The target is a DUF922 domain-containing protein from Rhodobacterales.

Target sequence: MPVSLTVKTVVYDTYSVSGKTLPDIAKSIKKSGPKDPNDNKKVAFLTTTELECLTAKGKYVADGKPKIDKKTGWFEVTAKVSALKLNLHTTVKCPKRSVSGLSPRALIEWYRFYACCLAHEAQHLDKAKKECDKIAKELDKLKGKGLADTEADALKMAREDLMREINNHIFVDRDRLNEVHRKFDRSSHHGEKKGALLDTSVG

Starting binder sequence: MIFFVLGPYEYDTENGKSIVYDLIFLEDDGDFEVVNVEVSKSLSEKERKKILKKIAKEKIKKIRRRRRRRRRR

All structures and effects described here come from computational prediction rather than measurement, and real binding may differ.

## Design 1: Asp22→Ser/Ile24→Ala

In the binder's third strand, Asp22 hydrogen-bonds to target Tyr12, and Ile24 rests against target Tyr12 and Leu118. With Asp22→Ser/Ile24→Ala, predicted binding is greatly diminished. The shorter side chains only graze these partners, and the binder's second strand loses contacts too. This patch probably needs longer side chains to fill it.

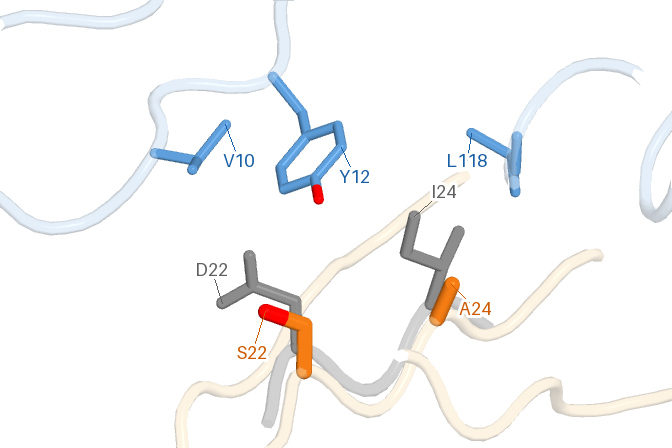
Asp22→Ser/Ile24→Ala near target Tyr12 and Leu118, with old side chains gray, new ones orange and target residues blue. Throughout, dashed lines are the polar contacts of just the one model drawn; the text counts only contacts that most of the models share.

## Design 2: Leu6→Tyr/Asp22→Glu

Binder Leu6, in the first strand, touches target Tyr12 and Leu118, while Asp22 bonds to that same tyrosine. The Leu6→Tyr/Asp22→Glu variant is predicted to bind far less strongly than the best design so far, still the starting sequence. Glu22 keeps the hydrogen bond, but Tyr6 trades target Tyr12 for Ala119, and several contacts elsewhere vanish. The added bulk may disturb a close fit.

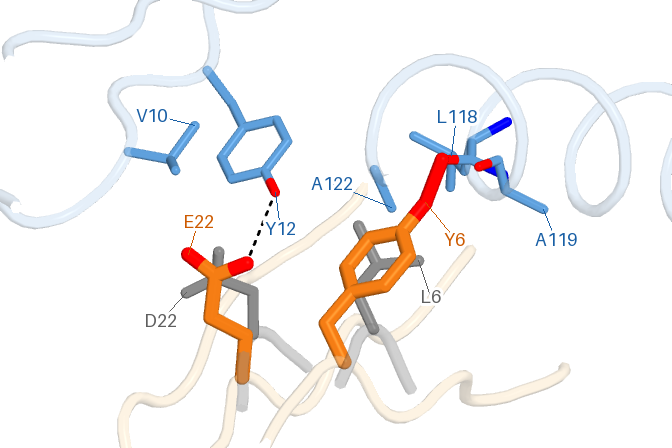
Leu6→Tyr/Asp22→Glu beside target Tyr12, Leu118 and Ala119.

## Design 3: Thr13→Ser/Val34→Leu

Binder Thr13, in the second strand, brushes target Thr6, and Val34, in the fourth, leans on target Tyr12. Thr13→Ser/Val34→Leu seems to hurt predicted binding. Leu34 still meets the tyrosine, but Ser13 has no lasting contact, and binder Tyr11 loses target Leu125 and Lys129. Both mutations remove a β-branched residue, a type that favors strands, which may loosen the sheet.

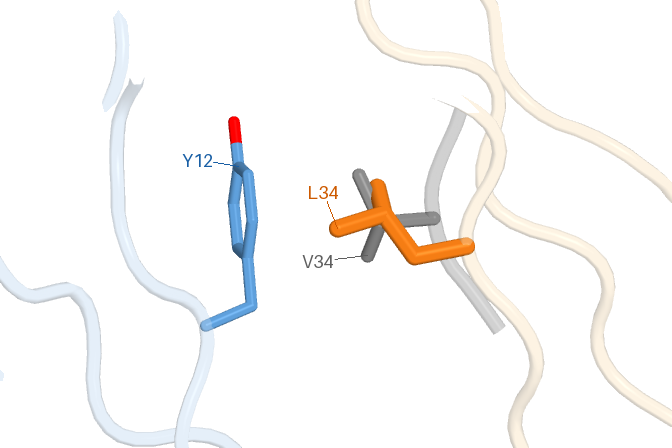
Val34→Leu next to target Tyr12.

## Design 4: Asp28→Leu/Asn36→Met

The binder's loop residue Asp28 touches target Leu107 and hydrogen-bonds through its backbone to target Arg97 and Tyr111. Asn36, in the fourth strand, contacts target Thr9. The Asp28→Leu/Asn36→Met variant loses much of its predicted affinity. It has no reliable modelled placement, so contacts cannot explain the loss. Aspartate often stabilizes turns, and leucine might alter this loop.

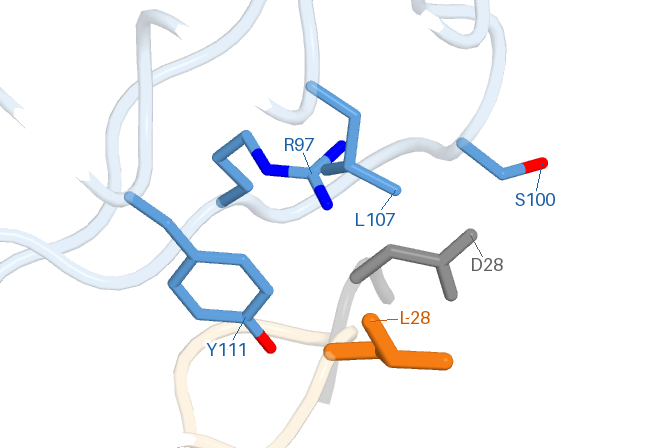
Asp28→Leu with target Arg97, Leu107 and Tyr111.

## Design 5: Ile24→Asn/Phe32→Leu

Binder Ile24 covers target Tyr12 and Leu118, and Phe32, in the fourth strand, spans target Tyr12, Thr14, Cys94 and Tyr114. With Ile24→Asn/Phe32→Leu, computed binding is diminished. Asn24 hardly reaches target Leu118, while Leu32 meets only target Tyr114 and Leu118. Both positions let go of target Tyr12, suggesting that its ring is best covered by large nonpolar groups.

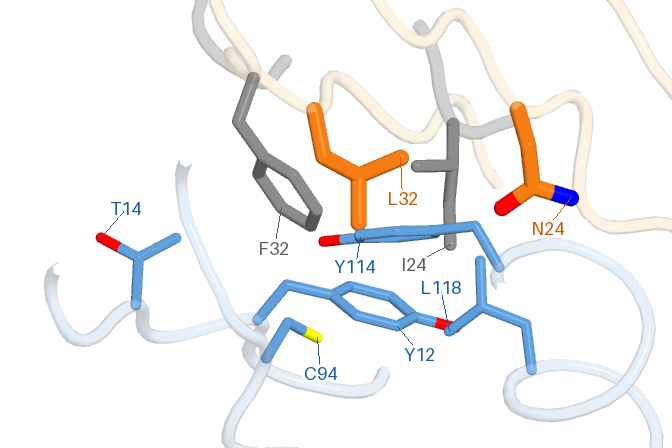
Ile24→Asn/Phe32→Leu among target Tyr12, Thr14, Cys94, Tyr114 and Leu118.

## Design 6: Phe4→Ile/Tyr11→Lys

Binder Phe4, in the first strand, sits on the target's helical Tyr114, Ala115 and Leu118. Tyr11, in the second, lies against target Val7, Leu125 and Lys129. The Phe4→Ile/Tyr11→Lys variant is expected to bind about as strongly as the best design so far, and is not kept. Ile4 preserves the phenylalanine's contacts, so a ring appears unnecessary there. Lys11 only skims target Val7, and the backbone bond from binder Asp12 to that valine disappears. The mutations could be offsetting each other.

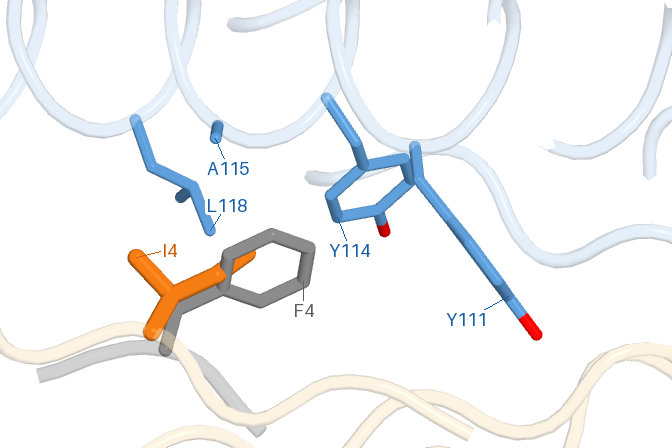
Phe4→Ile facing target Tyr114, Ala115 and Leu118.

## Design 7: Asp12→Glu/Leu26→Phe

Binder Asp12 makes a backbone hydrogen bond with the target's strand at Val7, and Leu26, in the third strand, nestles against target Tyr111 and Tyr114. Asp12→Glu/Leu26→Phe seems to hurt predicted binding severely. Both new residues keep the same partners, so contacts leave the result unexplained. A rigid phenyl ring may fit poorly against the two tyrosines.

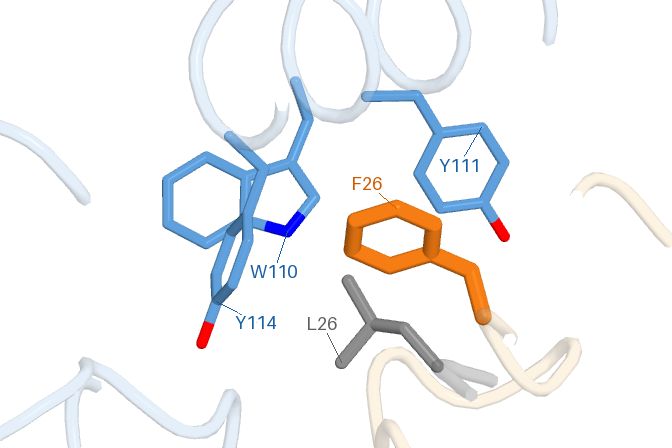
Leu26→Phe beside target Trp110, Tyr111 and Tyr114.

## Design 8: Leu26→Lys/Glu27→Gln

Binder Leu26 contacts target Tyr111 and Tyr114, whereas its neighbor Glu27 only grazes the former. The Leu26→Lys/Glu27→Gln variant suffers a large loss of predicted affinity, and its position on the target is uncertain. A plausible cause is the cost of burying lysine's charge where leucine covered aromatic rings.

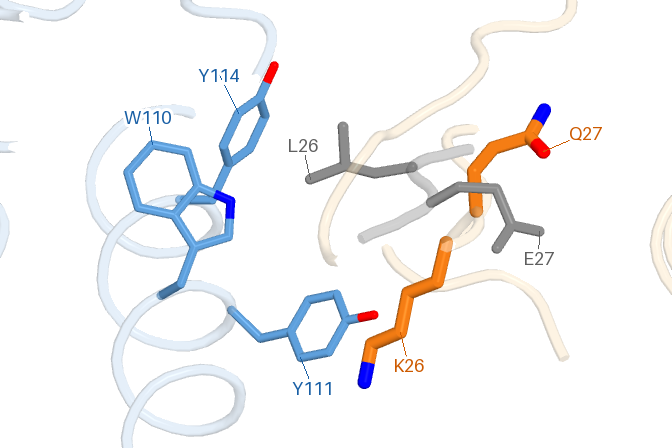
Leu26→Lys/Glu27→Gln near target Trp110, Tyr111 and Tyr114.

## Design 9: Phe4→Glu/Asp28→Ser

Binder Phe4 covers target Tyr114, Ala115 and Leu118, and Asp28 ties its loop to target Arg97 and Tyr111. With Phe4→Glu/Asp28→Ser, predicted binding is sharply diminished. No dependable bound arrangement emerges. A carboxylate probably suits the nonpolar helix face poorly, though the loop mutation may also contribute.

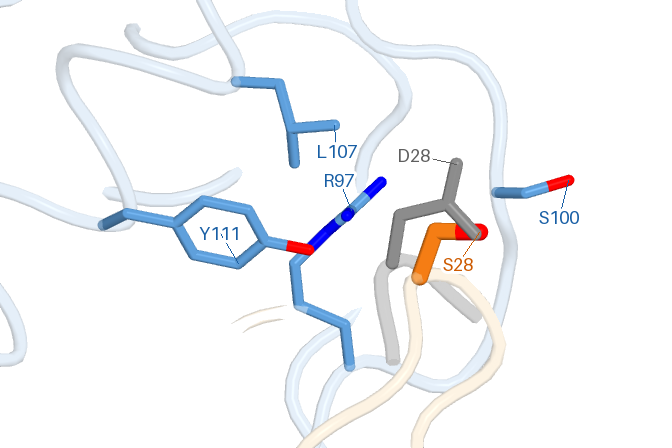
Asp28→Ser near target Arg97, Leu107 and Tyr111, with the variant overlaid on the earlier design's pose.

## Design 10: Tyr11→Lys/Phe32→Met

Binder Tyr11 touches target Val7, Leu125 and Lys129, and Phe32 reaches target Tyr12, Thr14, Cys94 and Tyr114. The Tyr11→Lys/Phe32→Met variant is predicted to bind less strongly than the best design so far. Lys11 swaps its position's usual partners for a hydrogen bond to target Thr9, and the backbone bond to target Val7 is lost again. Met32, like leucine before it, misses target Tyr12. Flexible chains may cover these surfaces less well than rings.

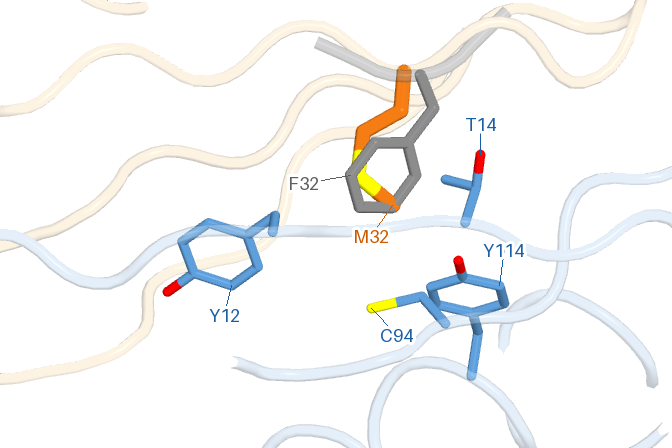
Phe32→Met among target Tyr12, Thr14, Cys94 and Tyr114.

## Design 11: Phe4→Ile/Tyr9→His

Binder Phe4 lies on target Tyr114, Ala115 and Leu118, while Tyr9, in the second strand, touches target Ala122. Phe4→Ile/Tyr9→His seems to help predicted binding, and this becomes the best design so far. Ile4 holds target Ala115 and Leu118, and both His9 and binder Tyr11 now hydrogen-bond to target Asp126. Giving that carboxylate two donors is a plausible source of the gain, although isoleucine may share the credit.

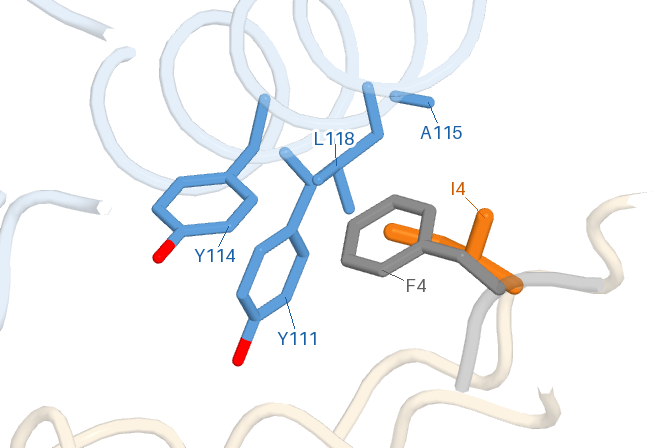
Phe4→Ile against target Tyr114, Ala115 and Leu118.

## Design 12: Ile2→Val/Tyr11→Gln

Binder Ile2, in the first strand, contacts target Tyr111, and Tyr11 now engages target Val7, Leu125, Asp126 and Lys129. Relative to design 11, the Ile2→Val/Tyr11→Gln variant loses predicted affinity. Val2 keeps its partner. Gln11 touches target Val7 and bonds to its backbone, but abandons the helix. Binder Asp12 also loses its backbone bond, and Glu14 its salt bridge to target Lys8. Tyrosine seems better able to bridge the target's strand and helix.

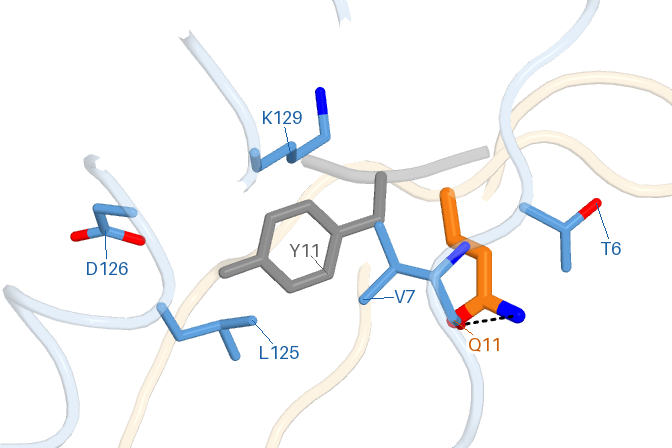
Tyr11→Gln with target Val7, Leu125, Asp126 and Lys129.

## Design 13: Thr13→Val/Glu14→Phe

Binder Thr13 lightly touches target Thr6 and Val7, and Glu14, in the following loop, forms a salt bridge with target Lys8. With Thr13→Val/Glu14→Phe, modelled binding is diminished. Neither new residue holds a persistent contact, and binder Tyr11 loses target Asp126 and Lys129. Giving up the charge pair for a probably exposed ring may account for the decline.

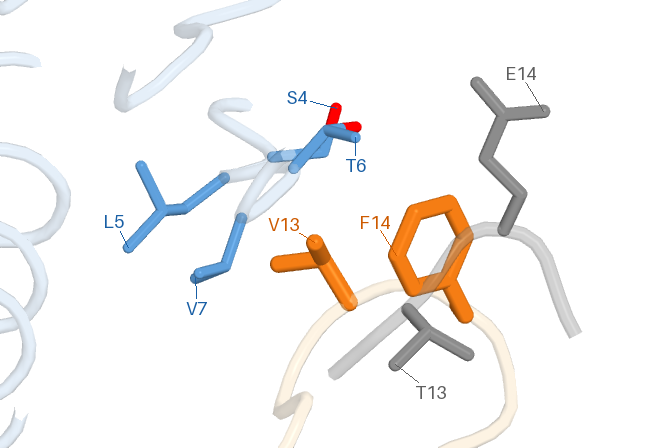
Thr13→Val/Glu14→Phe near target Leu5, Thr6 and Val7, with the old binder overlaid on the new pose.

## Design 14: Glu27→Gln/Asp29→Thr

Binder Glu27 grazes target Tyr111, and the loop residue Asp29 just reaches target Arg97 and Ser100. The Glu27→Gln/Asp29→Thr variant is predicted to bind more strongly than design 11 and replaces it as the best design so far. Both new residues remain marginal, so contacts do not explain the gain. Removing two negative charges may ease repulsion within this acidic stretch of the binder. Since Gln27 is tolerated here, Lys26 is the likelier cause of the loss in design 8.

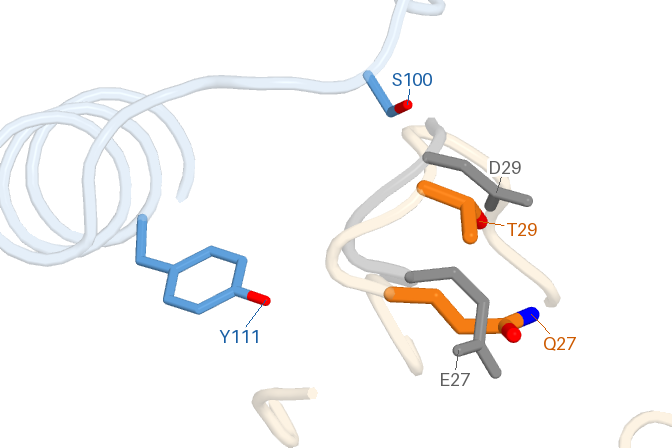
Glu27→Gln/Asp29→Thr near target Ser100 and Tyr111.

## Design 15: Tyr11→Ser/Ile24→Gln

Binder Tyr11 links target Val7 to Leu125, Asp126 and Lys129, and Ile24 covers target Tyr12 and Leu118. Against design 14, Tyr11→Ser/Ile24→Gln seems to hurt predicted binding badly. The binder cannot be placed with any certainty. Stripping nonpolar surface from both sites probably matters, and every replacement of Ile24 has accompanied a loss.

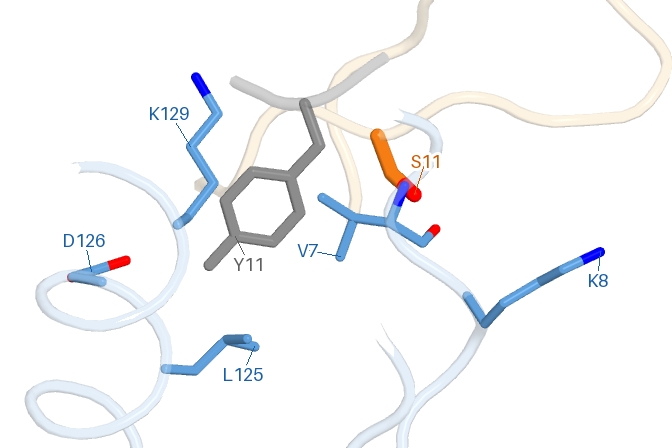
Tyr11→Ser near target Val7, Leu125, Asp126 and Lys129, with the variant overlaid on the earlier design's pose.

## Design 16: Ile2→Leu/Asp28→Lys

Binder Ile2 rests on target Tyr111, and Asp28 touches target Leu107 while its backbone bonds to target Arg97 and Tyr111. The Ile2→Leu/Asp28→Lys variant loses predicted affinity. These contacts all survive, and binder Phe32 merely shifts from target Thr14 toward Tyr114, so the cause is unclear. Aspartate may support the loop's shape better than lysine, leucine or serine.

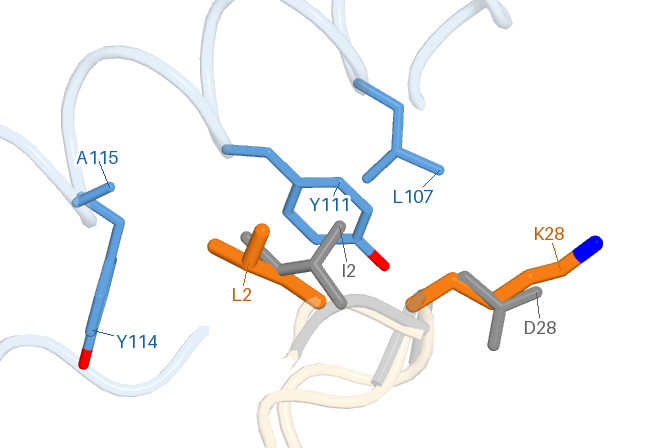
Ile2→Leu/Asp28→Lys around target Leu107 and Tyr111.

## Design 17: Ile4→Thr/Leu26→Met

Binder Ile4 contacts target Tyr114, Ala115 and Leu118, and Leu26 meets target Tyr111 and Tyr114. With Ile4→Thr/Leu26→Met, predicted binding is greatly diminished. Met26 retains both tyrosines, but Thr4 only skims target Ala115 and Leu118. Threonine is branched like isoleucine, yet probably too small and polar for this surface.

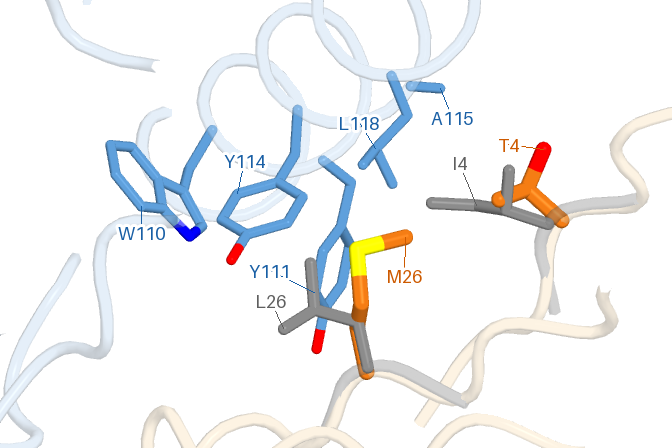
Ile4→Thr/Leu26→Met along target Tyr111, Tyr114, Ala115 and Leu118.

## What the target asks of a binder

The best design overall is design 14, which carries Phe4→Ile/Tyr9→His/Glu27→Gln/Asp29→Thr and is predicted to bind far better than the starting binder.

Final binder sequence: MIFIVLGPHEYDTENGKSIVYDLIFLQDTGDFEVVNVEVSKSLSEKERKKILKKIAKEKIKKIRRRRRRRRRR

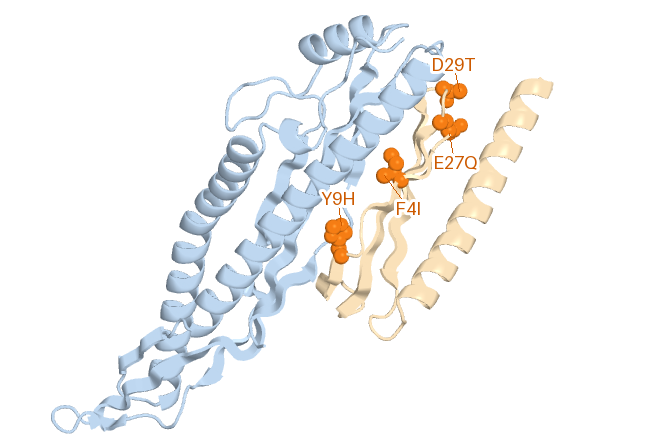
The final complex, with the target pale blue, the binder pale orange and side chains that differ from the start as orange spheres.

Because the mutations came in pairs, preferences at single positions are inferences. The predictions favor a nonpolar sheet face over target Tyr12, Tyr111, Tyr114, Ala115 and Leu118. Binder Ile2, Ile4, Leu6, Ile24, Leu26 and Val34 supply the aliphatic side chains, although phenylalanine also serves at position 4. The ring of binder Phe32 extends the cover to target Thr14 and Cys94.

Around this core, the predictions favor well-placed polar groups. Binder His9 and Tyr11 hydrogen-bond to target Asp126, and that tyrosine also spans target Val7, Leu125 and Lys129. Binder Asp22 bonds to target Tyr12, Asp12 pairs with the backbone of target Val7, and Glu14 and Asp31 form salt bridges with target Lys8 and Lys96. Aspartate is preferred at binder position 28, whose backbone holds target Arg97 and Tyr111, while neutral polar residues suit positions 27 and 29.

The predictions argue against small, polar or charged replacements at binder positions 4, 24 and 26, and against losing the ring at 32. Extra bulk is no remedy, since designs with a ring at position 6 or 26 also fare much worse in the models.